# Mutating a nanobody against a weevil fatty acid-binding protein

The site on this liver-like fatty acid-binding protein (isoform X1, from Dryophthorinae) mixes aromatic and aliphatic side chains with charged ones, next to a loop rich in proline and glycine. A binder has to cover the greasy surfaces without leaving buried polar groups short of partners.

The structures and outcomes here are all computed, and none was checked by experiment. Numbering runs sequentially along each chain, without an antibody scheme.

Target: MGLEGKYEEVKSEGFEAFFKALSAGRPEGQQPRGPPKTPNKSLSISINGDQVTVDRGEEFKPTYTLNKEVDVQGLGGKPVKTKAALAGDQLTVESTDENGTFKRVYALAGSELTVTYSSSKSGVPQATRVFKKL

Starting nanobody: QVQLVESGGGLVQPGGSLRLSCAASGFTISDALMGWYRQAPGKQRELVARFLLGGRILYADSVKGRFTISGDNAKNTVYLQMNSLKPEDTAVYYCNAGFPIIPNTDEYYDYWGQGTQVTVSS

Co-folded model of the target and the binder:
Amino acid sequence: MGLEGKYEEVKSEGFEAFFKALSAGRPEGQQPRGPPKTPNKSLSISINGDQVTVDRGEEFKPTYTLNKEVDVQGLGGKPVKTKAALAGDQLTVESTDENGTFKRVYALAGSELTVTYSSSKSGVPQATRVFKKL
Amino acid sequence: QVQLVESGGGLVQPGGSLRLSCAASGFTISDALMGWYRQAPGKQRELVARFLLGGRILYADSVKGRFTISGDNAKNTVYLQMNSLKPEDTAVYYCNAGFPIIPNTDEYYDYWGQGTQVTVSS
Repeated sequence: MGLEGKYEEVKSEGFEAFFKALSAGRPEGQQPRGPPKTPNKSLSISINGDQVTVDRGEEFKPTYTLNKEVDVQGLGGKPVKTKAALAGDQLTVESTDENGTFKRVYALAGSELTVTYSSSKSGVPQATRVFKKL
Repeated sequence: QVQLVESGGGLVQPGGSLRLSCAASGFTISDALMGWYRQAPGKQRELVARFLLGGRILYADSVKGRFTISGDNAKNTVYLQMNSLKPEDTAVYYCNAGFPIIPNTDEYYDYWGQGTQVTVSS
């Protein structure tokens, strides 16, 4: 599969502005200070039937069920409604909680995977991570 | 407003034990992904132990079986129990609180404590 494989991050953009806009109006203790941290620059995608695993290492290795909304356990045990769709070399994942809908789009073009993060909240700019397919 | 205060570090002989504490204020520890990191002189800061989404706990290979992370919600405090200490465990230990503002994501921001020194005599 074209999207399946291993990837290495080459750049990221817009996360500071994205999290700042997304957190506006939240308590001061939930306001971000600078860009988010990820524990791993590598990423791998595997597809087995209607199951897609996006593996960022032991800290984050979700498996999504295509075209089926499922509840995934969030912080404090709170369920998060999540759905995923695959079209060609593009995986779209939407997660919904009380704060809105958050979208991640994994789009492969050639050997470059662009992951775009967006929110249904008005005024929130997009953020991206770009990976090179290994 | 978010504050993390580590304590319990000190000097200990090889094979000994210490328990580190991280008292949190400005948030409830169950609303964050709590963890411990360490940094030895001249080295990069490295993961020791942390809570993950879904109730899992991740330990660095070098501490598995010797260290245990735990939390006490009533005291809003996270602990690192360190047993069978080795000279290689000598480092400043930092408490970390991760806040995944986007649900179910590998993207989060965090706060750090000031650190507490652990020295294992050789």

At the start, the nanobody's CDR3 made most of the contacts, with Ile101, Ile102 and Pro103 against target phenylalanines and Asp106 and Glu107 paired with target arginines. Each trial made one mutation in the running best.

## Pro103Asp

The binder's Pro103, in CDR3, packed against target Val80 and Phe102. With aspartate there, the modelled interaction got weaker, and the mutation was dropped. No reliable pose emerged. A carboxylate is costly to strip of water, and it probably suited this nonpolar patch poorly.

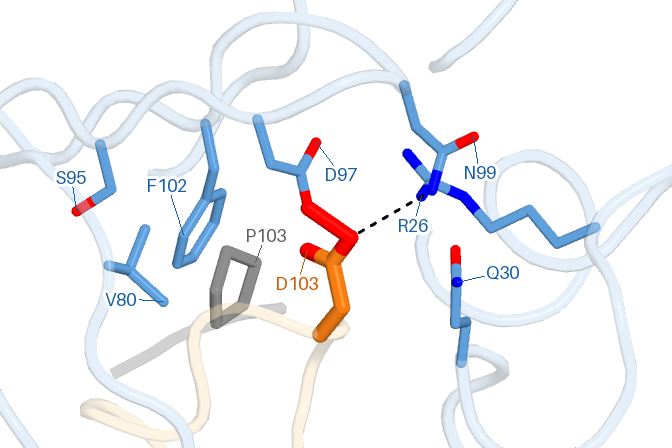
Pro103Asp near target Val80, Asp97 and Phe102, with the old side chain gray, the new one orange and target residues blue. In every panel, a dashed line is a polar contact in that particular model; the text follows the consensus of the predictions, so the two can differ.

## Tyr111Ile

Late in CDR3, Tyr111 hydrogen-bonded to the backbone of target Gln31. Isoleucine weakened the modelled interaction, so tyrosine stayed. The variant could not be placed with confidence, which leaves the cause open, though a purely hydrocarbon side chain may be ill-suited to this polar stretch.

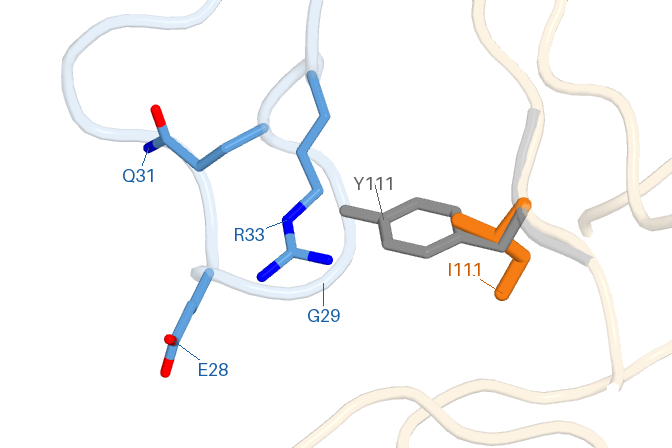
Tyr111Ile, laid onto the earlier design's pose, near target Gln31 and Arg33.

## Ala32Phe

Ala32 in CDR1 only grazed target Leu75. The modelled interaction was weaker with phenylalanine, and alanine was retained. There was no dependable pose to inspect, but the ring may have needed more room than the position offered.

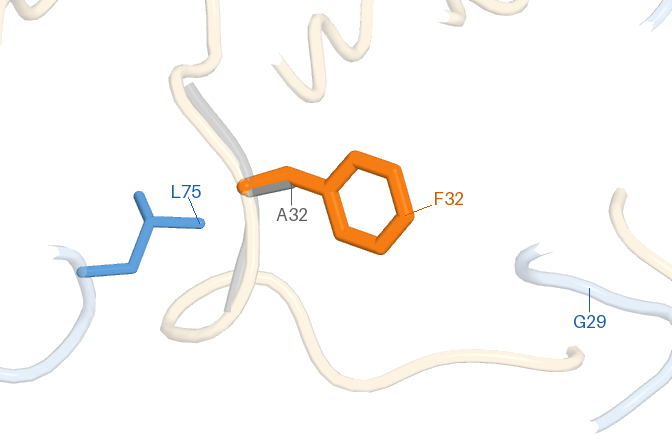
Ala32Phe, laid onto the earlier design's pose, with target Gly29 and Leu75.

## Leu53Lys

In CDR2, Leu53 rested on target Gly74 and Leu75. Changing it to lysine gave a weaker modelled interaction, and the starting design remained the running best. The binding pose became uncertain. Neither target residue offers a countercharge, so an ammonium group was plausibly a liability.

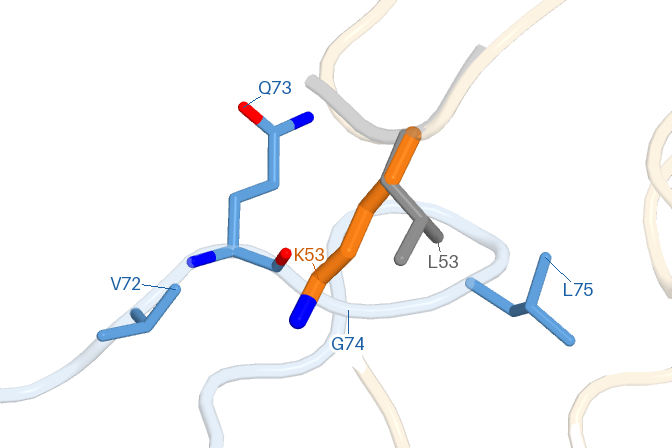
Leu53Lys, laid onto the earlier design's pose, beside target Gly74 and Leu75.

## Thr105Ser

Thr105, in the middle of CDR3, made only glancing contact with target Phe60 and Arg104. With serine the modelled interaction got stronger, and this variant became the running best. Ser105 brushed the same residues just as lightly, so the contacts do not explain the gain. Losing a methyl group while keeping the hydroxyl may have let the loop settle more easily.

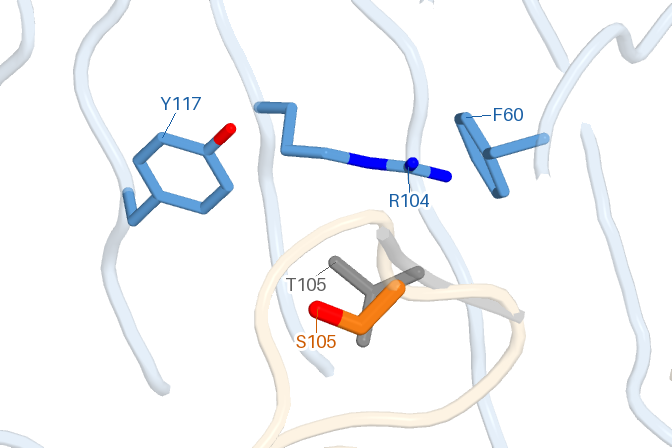
Thr105Ser with target Phe60, Arg104 and Tyr117.

## Asp110Glu

Asp110 in CDR3 scarcely reached target Lys37. Glutamate strengthened the modelled interaction and was carried forward with Ser105. Glu110 packed against the lysine, presumably because the extra methylene gave it the reach, although no salt bridge appeared. The gain came despite lost packing between binder Arg50 and target Glu59, and between binder Asp106 and target Arg56.

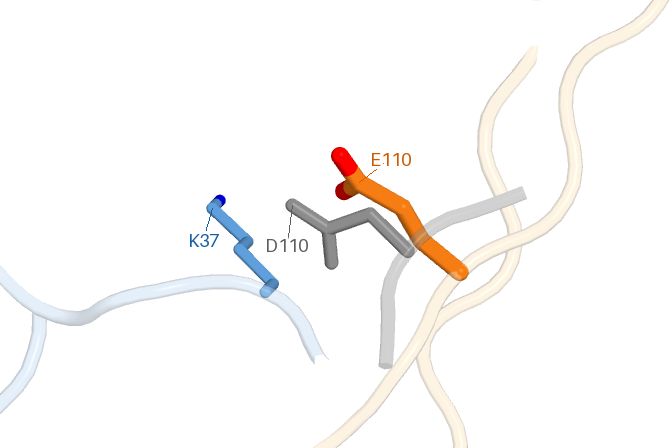
Asp110Glu beside target Lys37.

## Ser30His

Ser30 in CDR1 shared a backbone-to-backbone hydrogen bond with target Gly76. Histidine left the modelled interaction about the same and was not adopted. His30 kept that bond, added another to the glycine's backbone and packed against it. The additions brought no evident benefit, perhaps because they only replaced contacts with water.

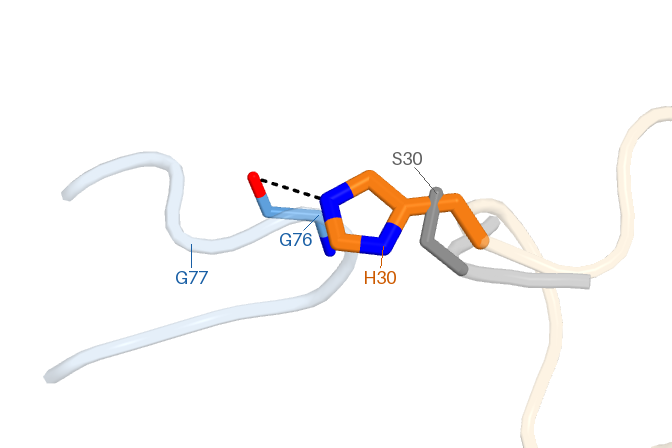
Ser30His with target Gly76 and Gly77.

## Leu58Pro

The binder's Leu58, in CDR2, lay against the target's Glu58. On mutation to proline, the modelled interaction became much weaker, and leucine stayed. No credible pose was found. Proline lacks an amide hydrogen and restricts the backbone, so it may have distorted this part of the nanobody as well as removing leucine's reach.

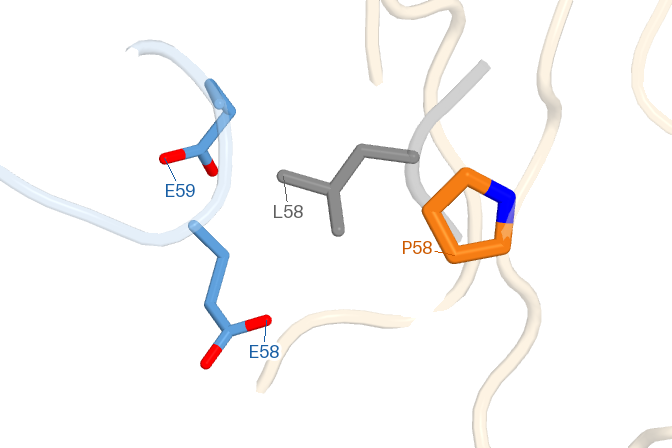
Leu58Pro near target Glu58 and Glu59.

## Leu58Ile

The same leucine, still packed on target Glu58, was next exchanged for its isomer. The modelled interaction weakened, and this mutation was also discarded. Ile58 still packed on Glu58, but over in CDR3, Tyr109 lost its contact with target Pro36. The local contacts give no clear cause, though both substitutions suggest that leucine's particular shape mattered.

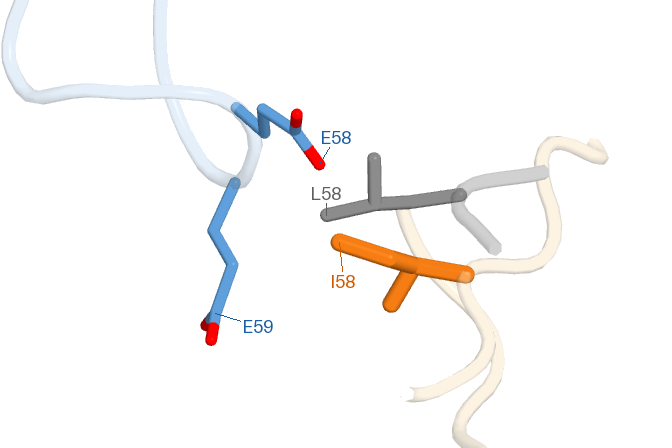
Leu58Ile near target Glu58 and Glu59.

## Leu33Ile

Leu33 in CDR1 packed on target Leu75. Isoleucine made no appreciable difference to the modelled interaction, and the running best stood. Ile33 only skimmed Leu75, which suggests that close packing from this position was dispensable.

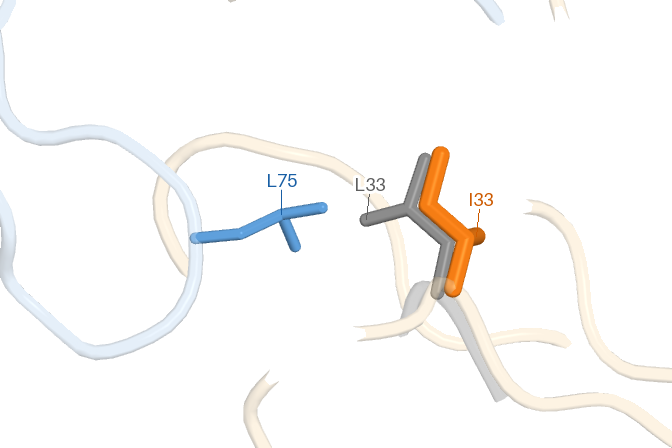
Leu33Ile beside target Leu75.

## Ser105Val

The binder's Ser105 sat lightly against target Phe60 and Arg104. Valine made the modelled interaction far weaker and was rejected. The variant had no trustworthy pose. Valine is branched like the original threonine but lacks its hydroxyl, so the three residues fit a preference for something small and polar.

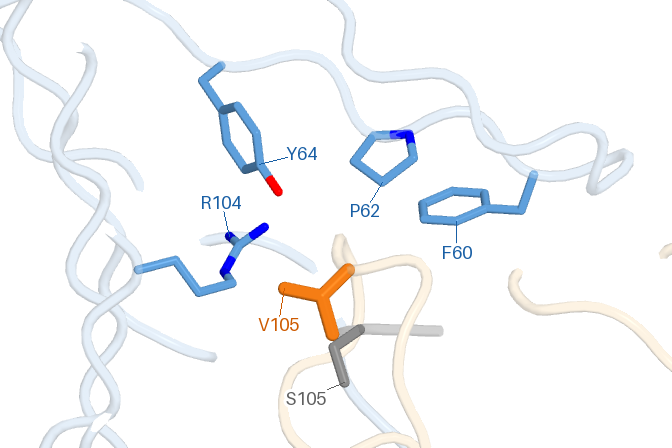
Ser105Val with target Phe60, Pro62, Tyr64 and Arg104.

## Tyr111Met

In the running best, the binder's Tyr111 now packed on target Arg33. The modelled interaction weakened sharply with methionine, so tyrosine was kept. Met111 hardly touched the arginine, binder Tyr108 lost its hydrogen bond to target Lys37, and binder Glu107 came off target Phe19. New packing by binder Ile101, Asp106 and Glu107, on target Phe18, Arg56 and Arg129 respectively, did not compensate. As with isoleucine, a nonpolar replacement seemed unsuitable, here possibly unsettling the rest of CDR3.

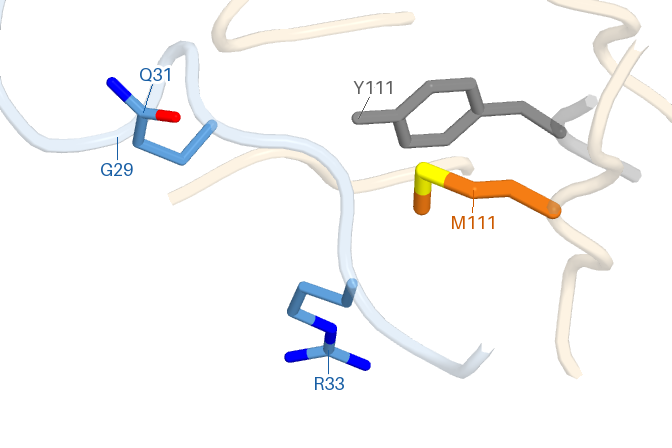
Tyr111Met with target Gly29, Gln31 and Arg33.

## Leu53Tyr

By this stage, Leu53 in CDR2 had no consistent contact with the target. Tyrosine produced a stronger modelled interaction and joined Ser105 and Glu110 in the running best. Tyr53 packed on both target Phe60 and Leu75, while binder Asn104 lost its packing on target Val80. A broad, uncharged ring probably spanned these hydrophobic residues better than leucine, without the charge that lysine had brought.

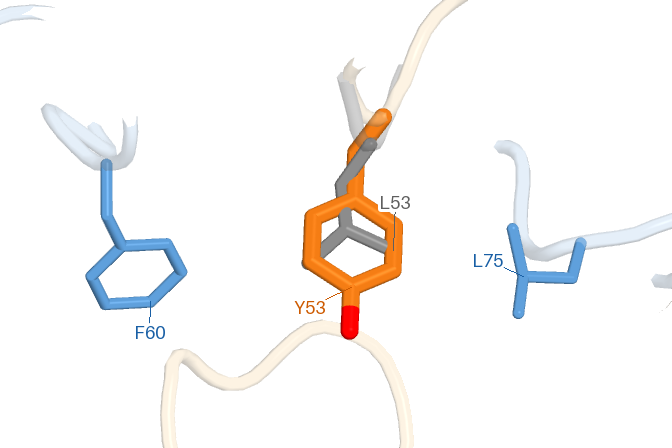
Leu53Tyr with target Phe60 and Leu75.

## Ser105Tyr

Ser105, still just brushing target Phe60 and Arg104, was changed to tyrosine. The result was a much weaker modelled interaction, and serine remained. The pose shifted, with Tyr105 packing on target Leu75. Binder Tyr53 lost both Phe60 and Leu75, and binder Asn104 lost its hydrogen bond to the backbone of target Gln73. The ring apparently displaced useful contacts, so a hydroxyl was not enough when it came with this much bulk.

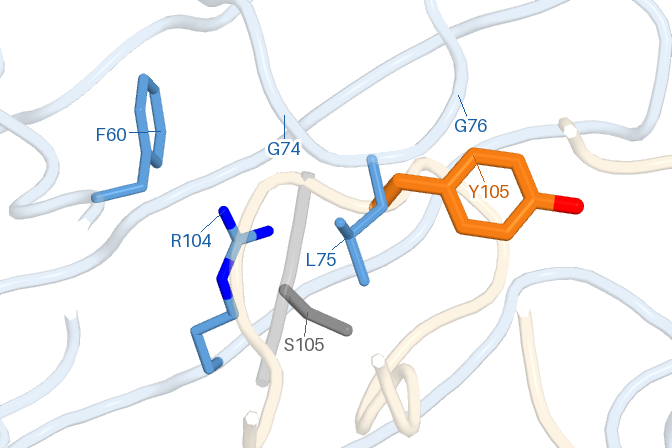
Ser105Tyr with target Phe60, Leu75 and Arg104.

## Asn104His

The binder's Asn104, in CDR3, hydrogen-bonded to the backbone of target Gln73. The modelled interaction was essentially unchanged with histidine, and asparagine was retained. His104 packed on target Phe60 and Val72 instead, and binder Tyr53 picked up target Gly74. The added packing seems roughly to have balanced the lost bond.

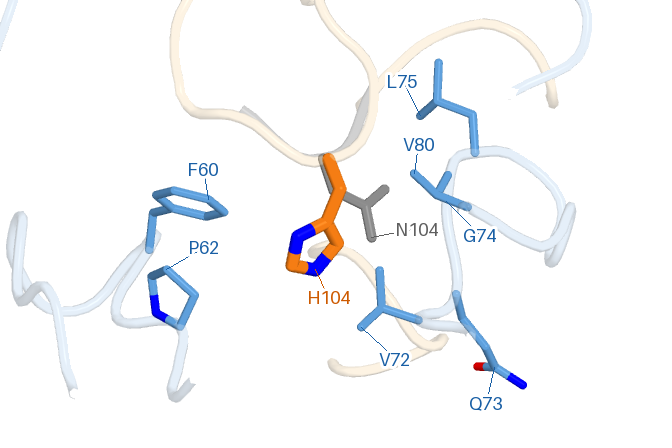
Asn104His with target Phe60, Val72 and Gln73.

## Tyr111Asn

The binder's Tyr111 was again hydrogen-bonded to the backbone of target Gln31. With asparagine the modelled interaction held about level, and the running best did not change. Asn111 packed on target Pro32 without that bond, so neither the ring nor the bond looked essential. Polarity may be what set tyrosine and asparagine apart from isoleucine and methionine, although the variants were made in different backgrounds.

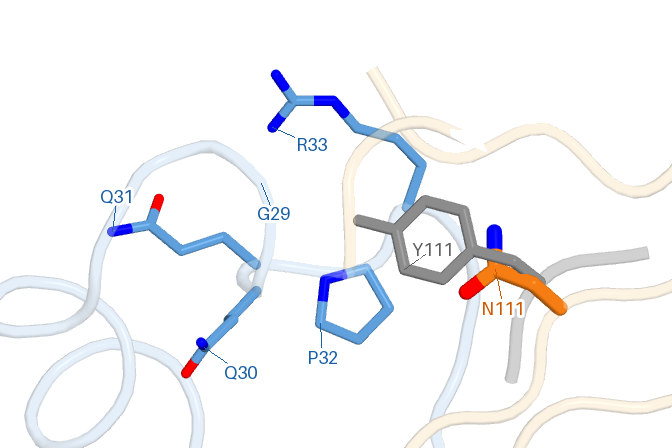
Tyr111Asn with target Gln31, Pro32 and Arg33.

## Tyr109Leu

Tyr109 in CDR3 lay against target Phe19, Pro32, Gly34, Pro35 and Pro36, and hydrogen-bonded to the Gly34 backbone. Leucine left the modelled interaction much as it was and was not carried forward. Leu109 kept all that packing without the hydrogen bond. Binder Val2 and Phe99 gained contacts with target Arg33 and Pro32 respectively, while binder Tyr111 lost its bond to target Gln31. Nonpolar coverage of the proline-rich loop was probably the main contribution here.

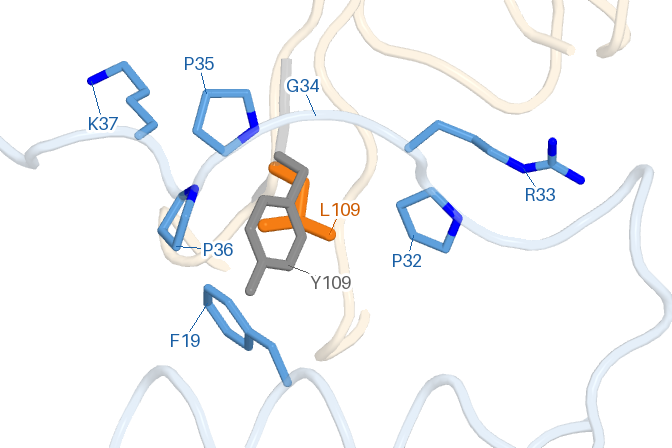
Tyr109Leu with target Phe19 and the stretch from Pro32 to Lys37.

## The resulting design

The best design overall was Leu53Tyr/Thr105Ser/Asp110Glu. Its modelled interaction was much stronger than that of the starting nanobody, though the predicted interface carried only moderate confidence.

Final nanobody: QVQLVESGGGLVQPGGSLRLSCAASGFTISDALMGWYRQAPGKQRELVARFLYGGRILYADSVKGRFTISGDNAKNTVYLQMNSLKPEDTAVYYCNAGFPIIPNSDEYYEYWGQGTQVTVSS

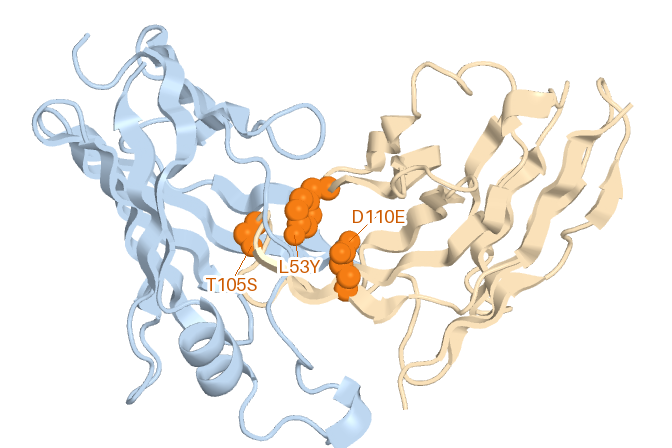
The final complex, with the target pale blue, the binder pale orange and the side chains that differ from the start as orange spheres.

## What this target wants from a binder

The predictions favor a CDR3 with a nonpolar stretch followed by acidic residues. Binder Ile101, Ile102 and Pro103 covered target Phe18, Phe19, Leu22, Val80 and Phe102. Binder Asp106 and Glu107 formed salt bridges with target Arg56 and Arg129, and Tyr108 bonded backbone-to-backbone with target Lys37. In CDR2, Arg50 paired with target Glu59. Of these binder positions only 103 was mutated, so the others' importance is inferred from the structure.

Elsewhere on the binder, the predictions favor tyrosine at 53 to cover target Phe60 and Leu75, leucine at 58, a small polar serine at 105 and glutamate at 110 to reach target Lys37. Position 109 accepted tyrosine or leucine, and 111 accepted tyrosine or asparagine. Histidine at 30 or 104 and isoleucine at 33 were tolerated without gain.

They argue against aspartate at 103 and lysine at 53, both facing hydrophobic surface, and against phenylalanine at 32, valine or tyrosine at 105, proline or isoleucine at 58, and isoleucine or methionine at 111.